The surface this binder covers is mostly loops, joined by a little strand and helix, and it mixes aromatic side chains with charged ones. It belongs to a bacterial peptidase C39 domain-containing protein.

Target sequence: MLKPVIQEEVSGCGIAAVACLLGKSYSEMKAIANQMGIYAEDEALWSETQYVRTLLASEGVQCSATEFEFTSWATLPDLALLAIKHHQQNDKNFWHWVVFTRVSEESYVLDSASYLPSNIRTDFEAMQPKWFIEVSLPEELLRNS

The starting design, a helical minibinder of 80 residues: QSEESLLEEMEELAQEIKDEFRRLMRSGRLSSEDMSEFDAQIWYFDFEFFMFAFNDDVDPEEMQEFKEQMEEFLEYLRSQ

Here is the predicted structure of the unmutated complex.
Amino acid sequence: MLKPVIQEEVSGCGIAAVACLLGKSYSEMKAIANQMGIYAEDEALWSETQYVRTLLASEGVQCSATEFEFTSWATLPDLALLAIKHHQQNDKNFWHWVVFTRVSEESYVLDSASYLPSNIRTDFEAMQPKWFIEVSLPEELLRNS
Amino acid sequence: QSEESLLEEMEELAQEIKDEFRRLMRSGRLSSEDMSEFDAQIWYFDFEFFMFAFNDDVDPEEMQEFKEQMEEFLEYLRSQ
Repeated sequence: MLKPVIQEEVSGCGIAAVACLLGKSYSEMKAIANQMGIYAEDEALWSETQYVRTLLASEGVQCSATEFEFTSWATLPDLALLAIKHHQQNDKNFWHWVVFTRVSEESYVLDSASYLPSNIRTDFEAMQPKWFIEVSLPEELLRNS
Repeated sequence: QSEESLLEEMEELAQEIKDEFRRLMRSGRLSSEDMSEFDAQIWYFDFEFFMFAFNDDVDPEEMQEFKEQMEEFLEYLRSQ
């Protein structure tokens, strides 16, 4: 089972979600991201999806080239980055990244928000995902998660 | 009231809101609809506070109005 990573920056949910997928701490993933010129406080990245793909690729993890519209929890792939809490302000789109995983017919959302009483969520009706990116982990990461 | 003092008050309000939301979630009394709405509102407050804290040109009237929205939401959560 993947372990949730709690974001240590207000705008750090994408870094935290990738850290979760890669089995890294937030600070380890932040260091990697910053070396690549990806910073949580960079306002230009807040309405973009490419940087999470770039971070995954830095460790050889494959993901879908495009986003897919969310239709139902049942049809999600077994591992995905989900965009929840989508809203629009000043013609820009904003969202919160979380990780969806299904293992042996049990599904969880790993959510980095620091204020949650549990960062492993099953309250699916309270989350309204908008789109997702499918993620494929190599066997080594799956065995060590 | 200085910009620094106002931002400090808003940061404290944001923490109080998160603490109250955590209490409500642990109580098990929130419907899925309330949970979704409150979670999104807390995210919006964090995001807007971040925008105020990192902008060079801050309008004190807008900050005050935003702080009042945070205070109203905190009162609402406490009444639940």

Every structure and every effect on binding described here is computed, not measured. Each round makes substitutions in the template, the best binder so far, and is judged against it.

Problem. Round 1 makes D39→M in the binder's second helix. Would you expect this to raise or lower binding?

Solution. Lower it, most likely. A carboxylate gives way to a greasy side chain, but neither design settles convincingly on the target, so contacts cannot tell us why.

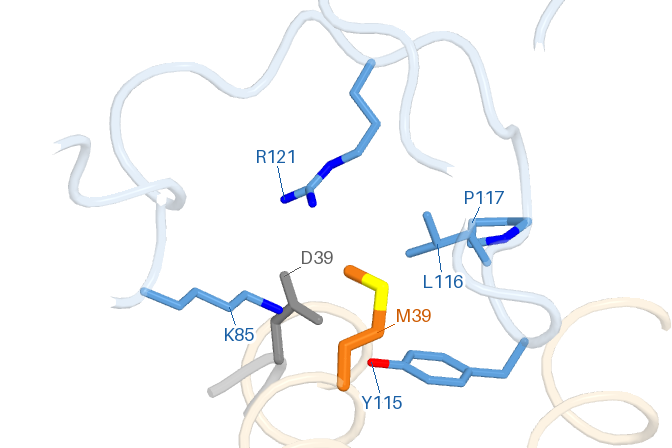
D39→M near target K85, Y115 and R121, with the old side chain gray, the new one orange and target residues blue. Throughout, dashed lines are the polar contacts of just the one model drawn; only those that persist from model to model count as bonds in the text.

Problem. Is M25→K, in the first helix, an upgrade for binding?

Solution. No, it is a predicted downgrade. The position acquires a positive charge, but with both placements uncertain, the cause stays open.

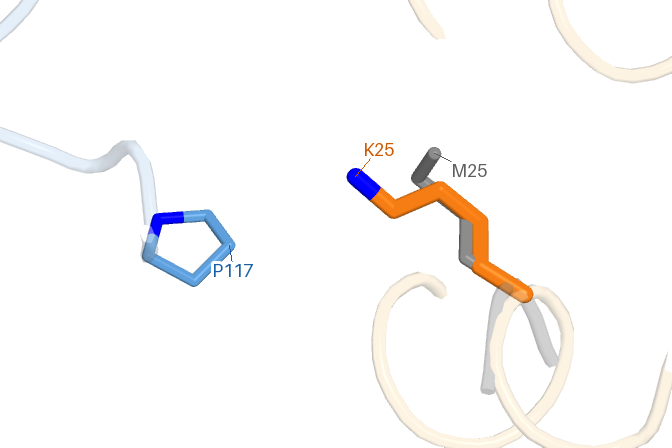
M25→K near target P117, with the old binder laid onto the new pose.

Problem. What consequence do A40→D and W43→Y, both in the second helix, have for binding?

Solution. Predicted binding becomes stronger, and this is our new template. A definite pose now emerges. Y43 lies against target K85, H87 and H96 and hydrogen bonds to the backbone of target W95, while D40 only grazes target K85. Tyrosine's hydroxyl plausibly helps fix the helix in place, though the two substitutions share the credit.

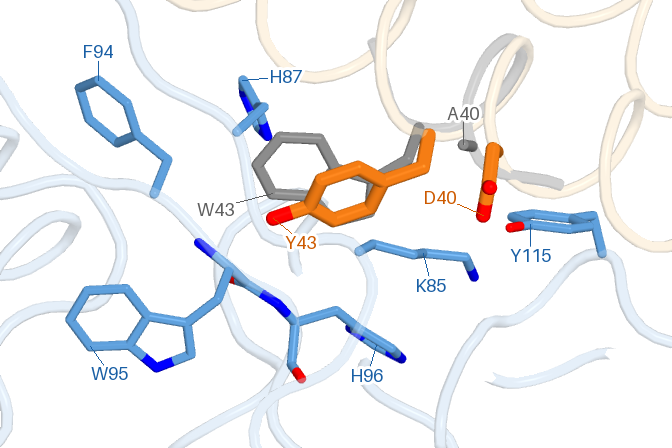
W43→Y and A40→D beside target K85, H87, W95 and H96.

Problem. How would you characterise the outcome of F21→Y, R22→Y and E48→K?

Solution. Severely impaired binding in the model, with no dependable pose. In the template, F21 and R22 rest on target Y115, R22 hydrogen bonds to its backbone, and E48 hydrogen bonds to target Q89. Both helices have contacts disturbed at once, so we cannot yet assign blame.

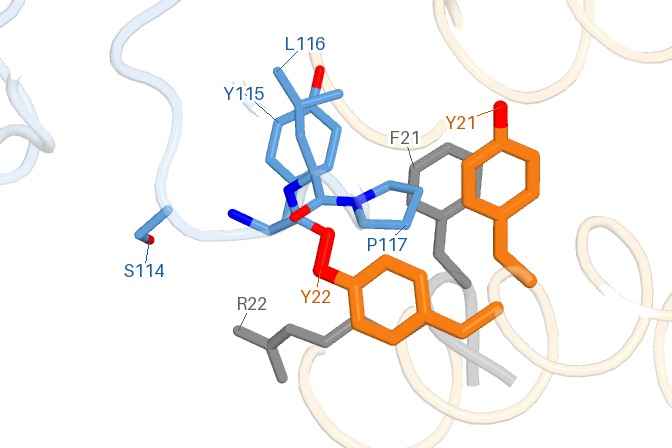
R22→Y and F21→Y beside target S114, Y115, L116 and P117.

Problem. Is binding gained or reduced with F21→Y alone?

Solution. Gained, by a large predicted margin, and we carry it forward. The ring stays on target Y115, so its own contacts do not explain the gain. Elsewhere, binder R26 finds the backbone of target P117, and binder D39 leaves target Y115 for A126, close to the like-charged D123. The previous round's loss now points to R22→Y, E48→K or both.

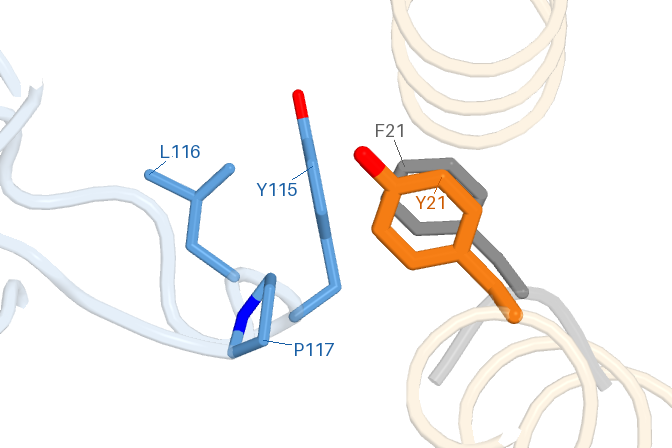
F21→Y beside target Y115, L116 and P117.

Problem. Should R22→Y, F47→S and F54→I raise or lower binding?

Solution. Lower it sharply, most likely, and the pose becomes uncertain. R22 had hydrogen bonded to the backbone of target S114 and Y115, which a tyrosine may be unable to mimic. But F47 had also covered target H87, Q89 and F94, and F54 target E43 and W46. R22→Y is a repeat suspect, though never tested alone.

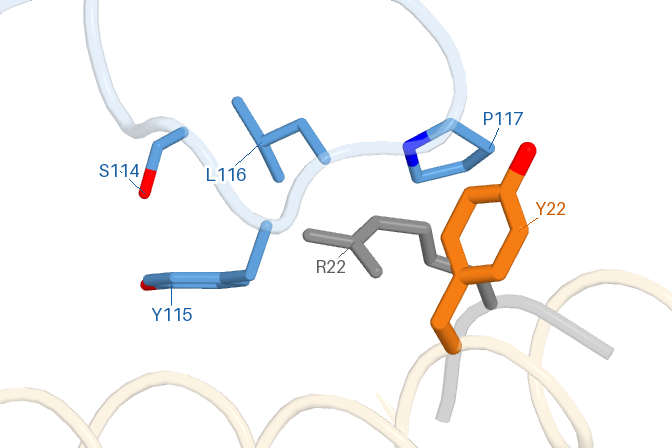
R22→Y beside target S114, Y115, L116 and P117.

Problem. Do Y21→F, D46→T and E48→D make an upgrade?

Solution. No, a steep predicted downgrade, again without a reliable placement. Y21 and D46 had leaned on target Y115, and E48 had reached target Q89. Removing the hydroxyl undoes round 5, and the shorter aspartate may fall short of Q89, but these effects cannot be separated from that of D46→T.

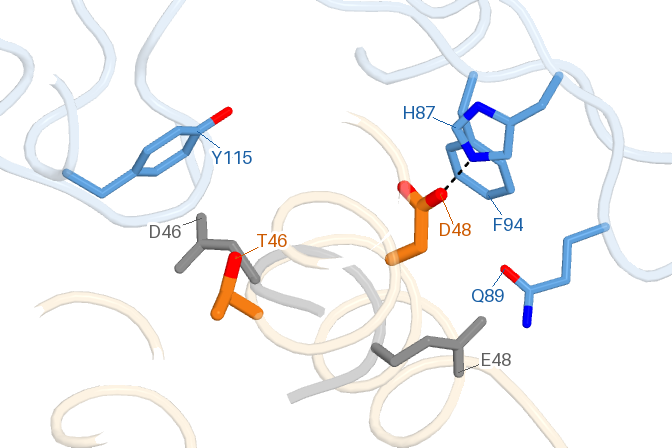
E48→D and D46→T with target H87, Q89, F94 and Y115.

Problem. What happens to binding with Y21→K, F47→Y and F50→M?

Solution. It becomes much weaker in the prediction. K21 and Y47 hydrogen bond to the backbone of target Y115 and W95, respectively, replacing ring packing on target Y115 and on H87, Q89 and F94. M50 still covers target V10, S11 and W46, but binder R26 lets go of target P117. The new hydrogen bonds apparently cannot repay what is lost.

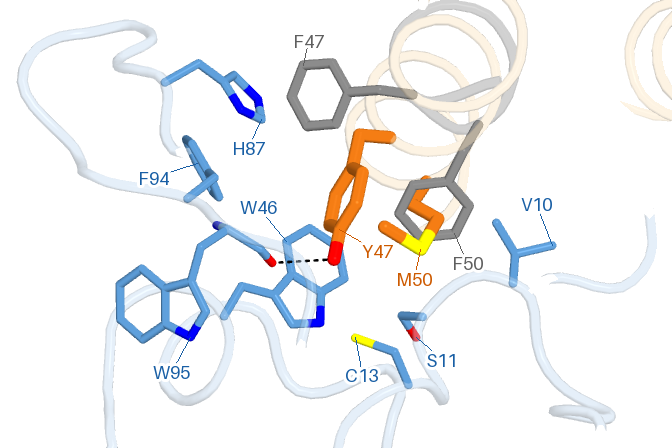
F50→M and F47→Y with target V10, S11, W46, H87, F94 and W95.

Problem. How would you describe the outcome of Y21→F, M25→G and F47→E?

Solution. Improved binding, as modelled, and the template takes all three. E47 keeps touching target H87 and F94, adds W46, and hydrogen bonds to H87: glutamate offers both a short carbon stem and a polar tip. F21 spans target Y115 and L116. G25 nearly abandons target P117, which binder M35 now meets, and binder D39 moves from target D123 back to Y115. Since Y21→F alone would undo a gain, the other substitutions presumably change what suits position 21.

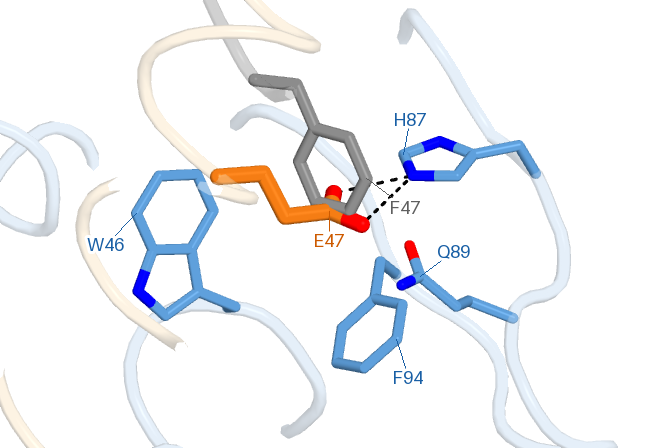
F47→E among target W46, H87, Q89 and F94.

Problem. Is binding gained or reduced with Q15→D, K18→H and M35→F?

Solution. Gained, by prediction, giving a new template. Position 15 has no lasting target contact either way. H18 replaces lysine against target Y115, and F35 replaces methionine against target P117; flat rings may suit both partners. Binder D40 also forms a salt bridge with target K85, although binder S36 and Y43 each give up a contact. No single substitution can claim the gain.

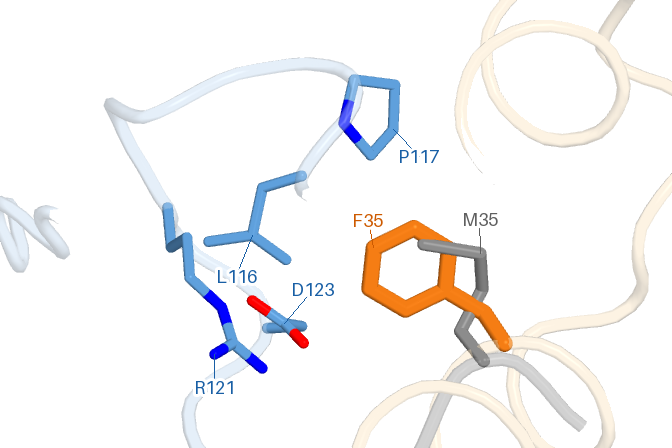
M35→F near target L116, P117, R121 and D123.

Problem. Would E48→Q and M51→L be expected to raise or lower binding?

Solution. Neither; they would likely leave it about unchanged, and the template stays. Q48 keeps the hydrogen bond to target Q89, which suggests that the charge is dispensable. L51 touches target Q89, whereas methionine lay on target E43 and F94.

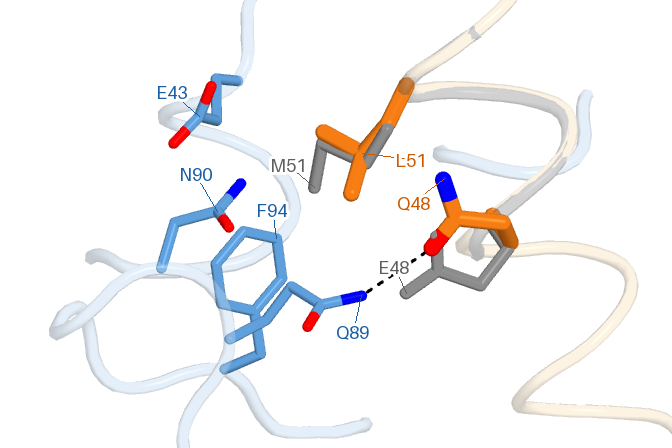
M51→L and E48→Q with target E43, Q89, N90 and F94.

Problem. Is the combination of S5→E, E12→S and E48→Q an upgrade?

Solution. No, it is a predicted sideways move, and we do not keep it. Positions 5 and 12 in the first helix stay clear of the target, and glutamine again takes over glutamate's hydrogen bond to target Q89.

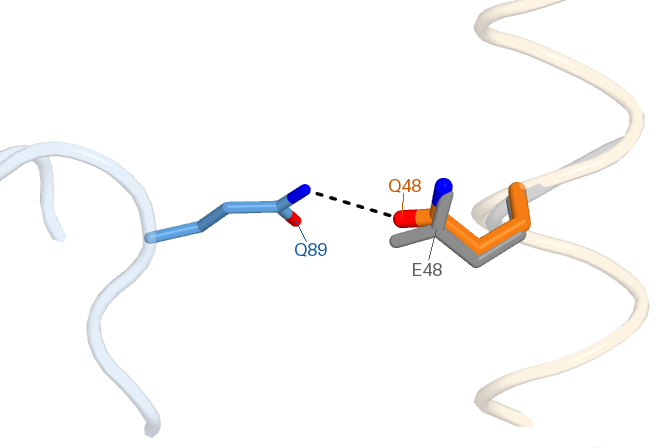
E48→Q beside target Q89.

Problem. What consequence do F35→H, F50→N and F54→W have?

Solution. Binding is computed to become far weaker. F50 had spread across target V10, S11, E41, E43 and W46, whereas the small, polar N50 reaches only V10. H35 scarcely meets target P117, while W54 stays on target E41. Binder D40 loses its salt bridge too. Reduced nonpolar coverage in two places is a reasonable explanation.

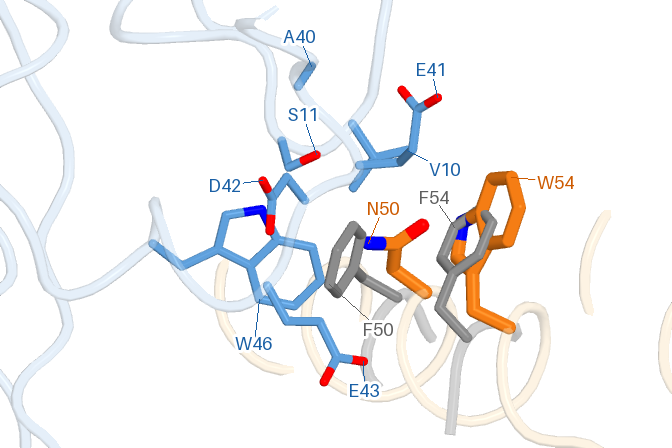
F50→N and F54→W with target V10, S11, E41, E43 and W46.

Problem. How would you characterise the outcome of R26→K and F50→W?

Solution. Impaired binding, according to the model. Arginine had rested on target P117 and hydrogen bonded to its backbone; lysine only brushes it, so charge alone seems insufficient. W50 keeps target V10, E41 and W46 but misses S11 and E43, and binder Y43 and E47 come away from W46. The larger ring may unsettle its neighbours.

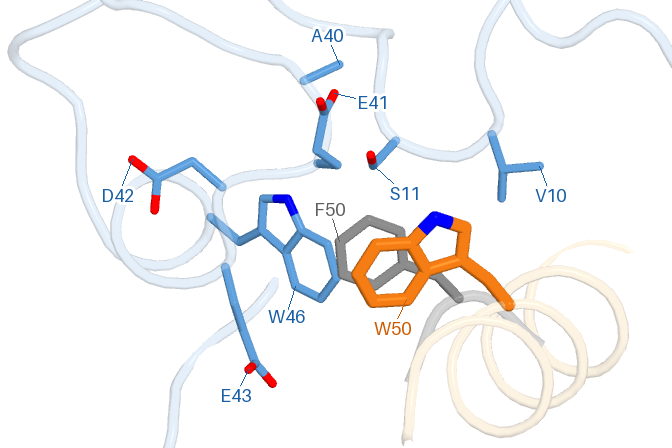
F50→W with target V10, S11, E41, E43 and W46.

Problem. Is binding gained or reduced with R26→Q and I42→Y?

Solution. Greatly reduced in the prediction, with no trustworthy pose left. The template has R26 holding target P117 and I42, in the second helix, against target Y115. Glutamine may lack the reach, or tyrosine may crowd the loop; both substitutions act on the same stretch of target.

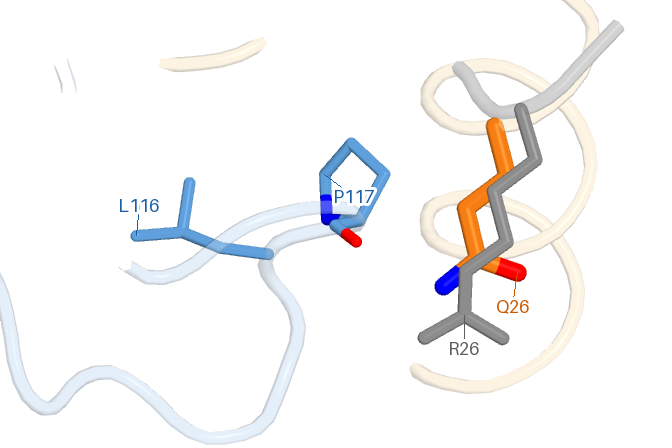
R26→Q near target L116 and P117, with the variant laid onto the earlier design's pose.

Problem. Should L7→V and F54→K raise or lower binding?

Solution. Probably neither, so the template stands. Position 7 makes no consistent target contact. K54 trades the ring's packing on target E41 for a hydrogen bond to that residue's backbone, apparently an even exchange on this acidic patch.

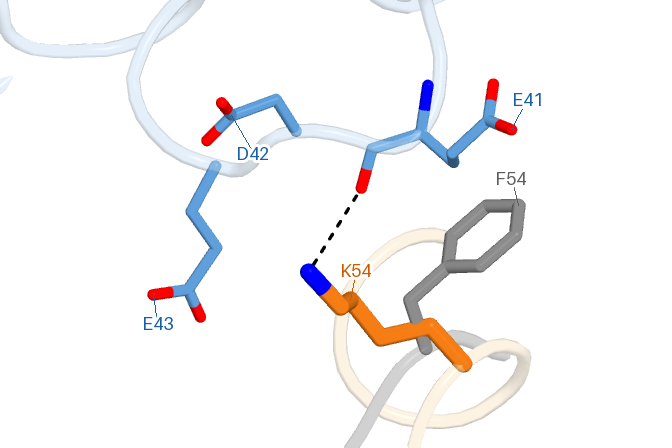
F54→K beside target E41, D42 and E43.

Problem. Do I42→L, E47→Q and F50→Y amount to an upgrade?

Solution. No, a large predicted downgrade, conservative as they look. L42 still meets target Y115, and Y50 keeps most of phenylalanine's partners. The clearest change is at Q47, which leaves target W46, H87 and F94 and merely skims V10 and S11. Binder D40's salt bridge also disappears. Losing the hydrogen bond to H87 may matter, but it is not isolated.

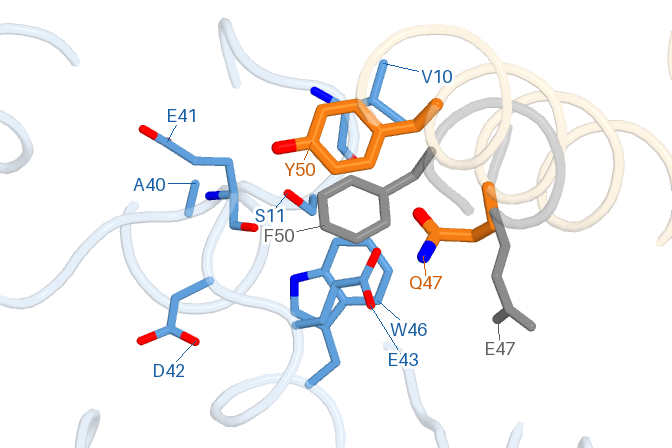
F50→Y and E47→Q with target V10, S11, E41, E43 and W46.

Problem. What do D39→E, D40→E and E47→D do to binding?

Solution. They make it much weaker, as computed, despite preserving every charge. E39 retains the salt bridges to target K85 and R121, but loses aspartate's hydrogen bonds and packing with target Y115 and approaches the like-charged target D111. E40 keeps target K85 and adds a hydrogen bond to Q128. D47 still bonds to target H87 but no longer lies on W46. Even with new contacts near target Q89, side-chain length appears to matter alongside charge.

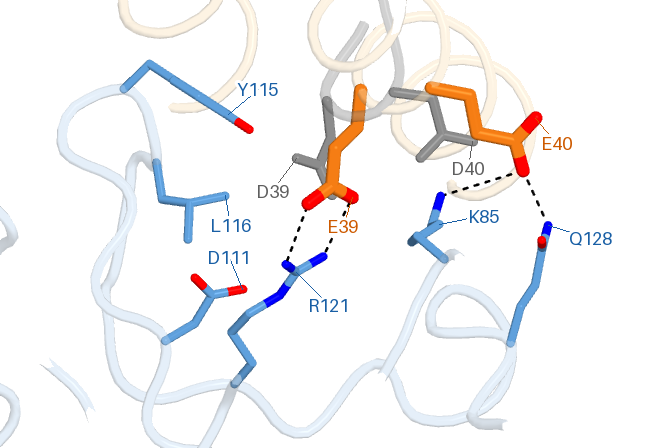
D39→E and D40→E with target K85, D111, Y115, R121 and Q128.

The best design overall is the template from round 10. It carries Q15→D, K18→H, M25→G, M35→F, A40→D, W43→Y and F47→E, with position 21 back at phenylalanine. It has a confident modelled interface and is predicted to bind far better than the start.

Final sequence: QSEESLLEEMEELADEIHDEFRRLGRSGRLSSEDFSEFDDQIYYFDEEFFMFAFNDDVDPEEMQEFKEQMEEFLEYLRSQ

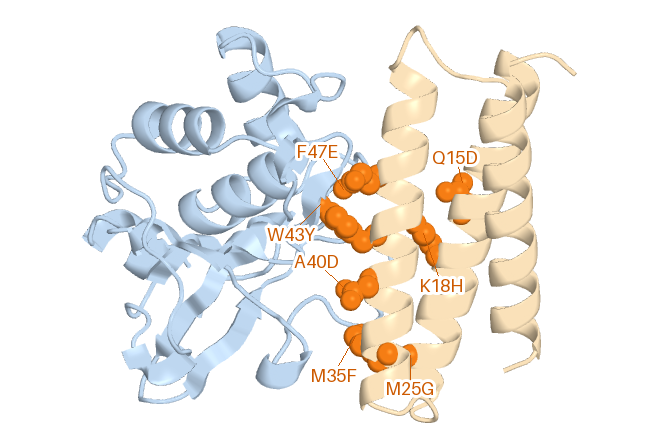
The final complex, with the target pale blue, the binder pale orange and side chains that differ from the start as orange spheres.

So what does this target want? Most substitutions came in groups, so these preferences are inferences. Around the target's S114 to P117 loop, the predictions favor rings and compact nonpolar side chains, namely binder H18, F21, F35 and I42, with R22 and R26 hydrogen bonding to the loop's backbone. Position 21 does well with phenylalanine or tyrosine, depending on its surroundings.

Opposite target K85 and R121, they favor short acids: binder D39 pairs with both, and D40 with K85. Further along the second helix, they favor Y43 bonding to the backbone of target W95, E47 engaging target H87, and phenylalanine at 50 covering target V10, S11 and W46. Binder position 48 accepts glutamate or glutamine for target Q89, and 51 and 54 allow some variation, while the substitutions tried at 5, 7 and 12 seem to matter little.

The predictions argue against replacing either arginine, exchanging F50 for a smaller, larger or more polar side chain, and altering the length of the acids at 39, 40 and 47. On this surface, a similar side chain is not necessarily an equivalent one.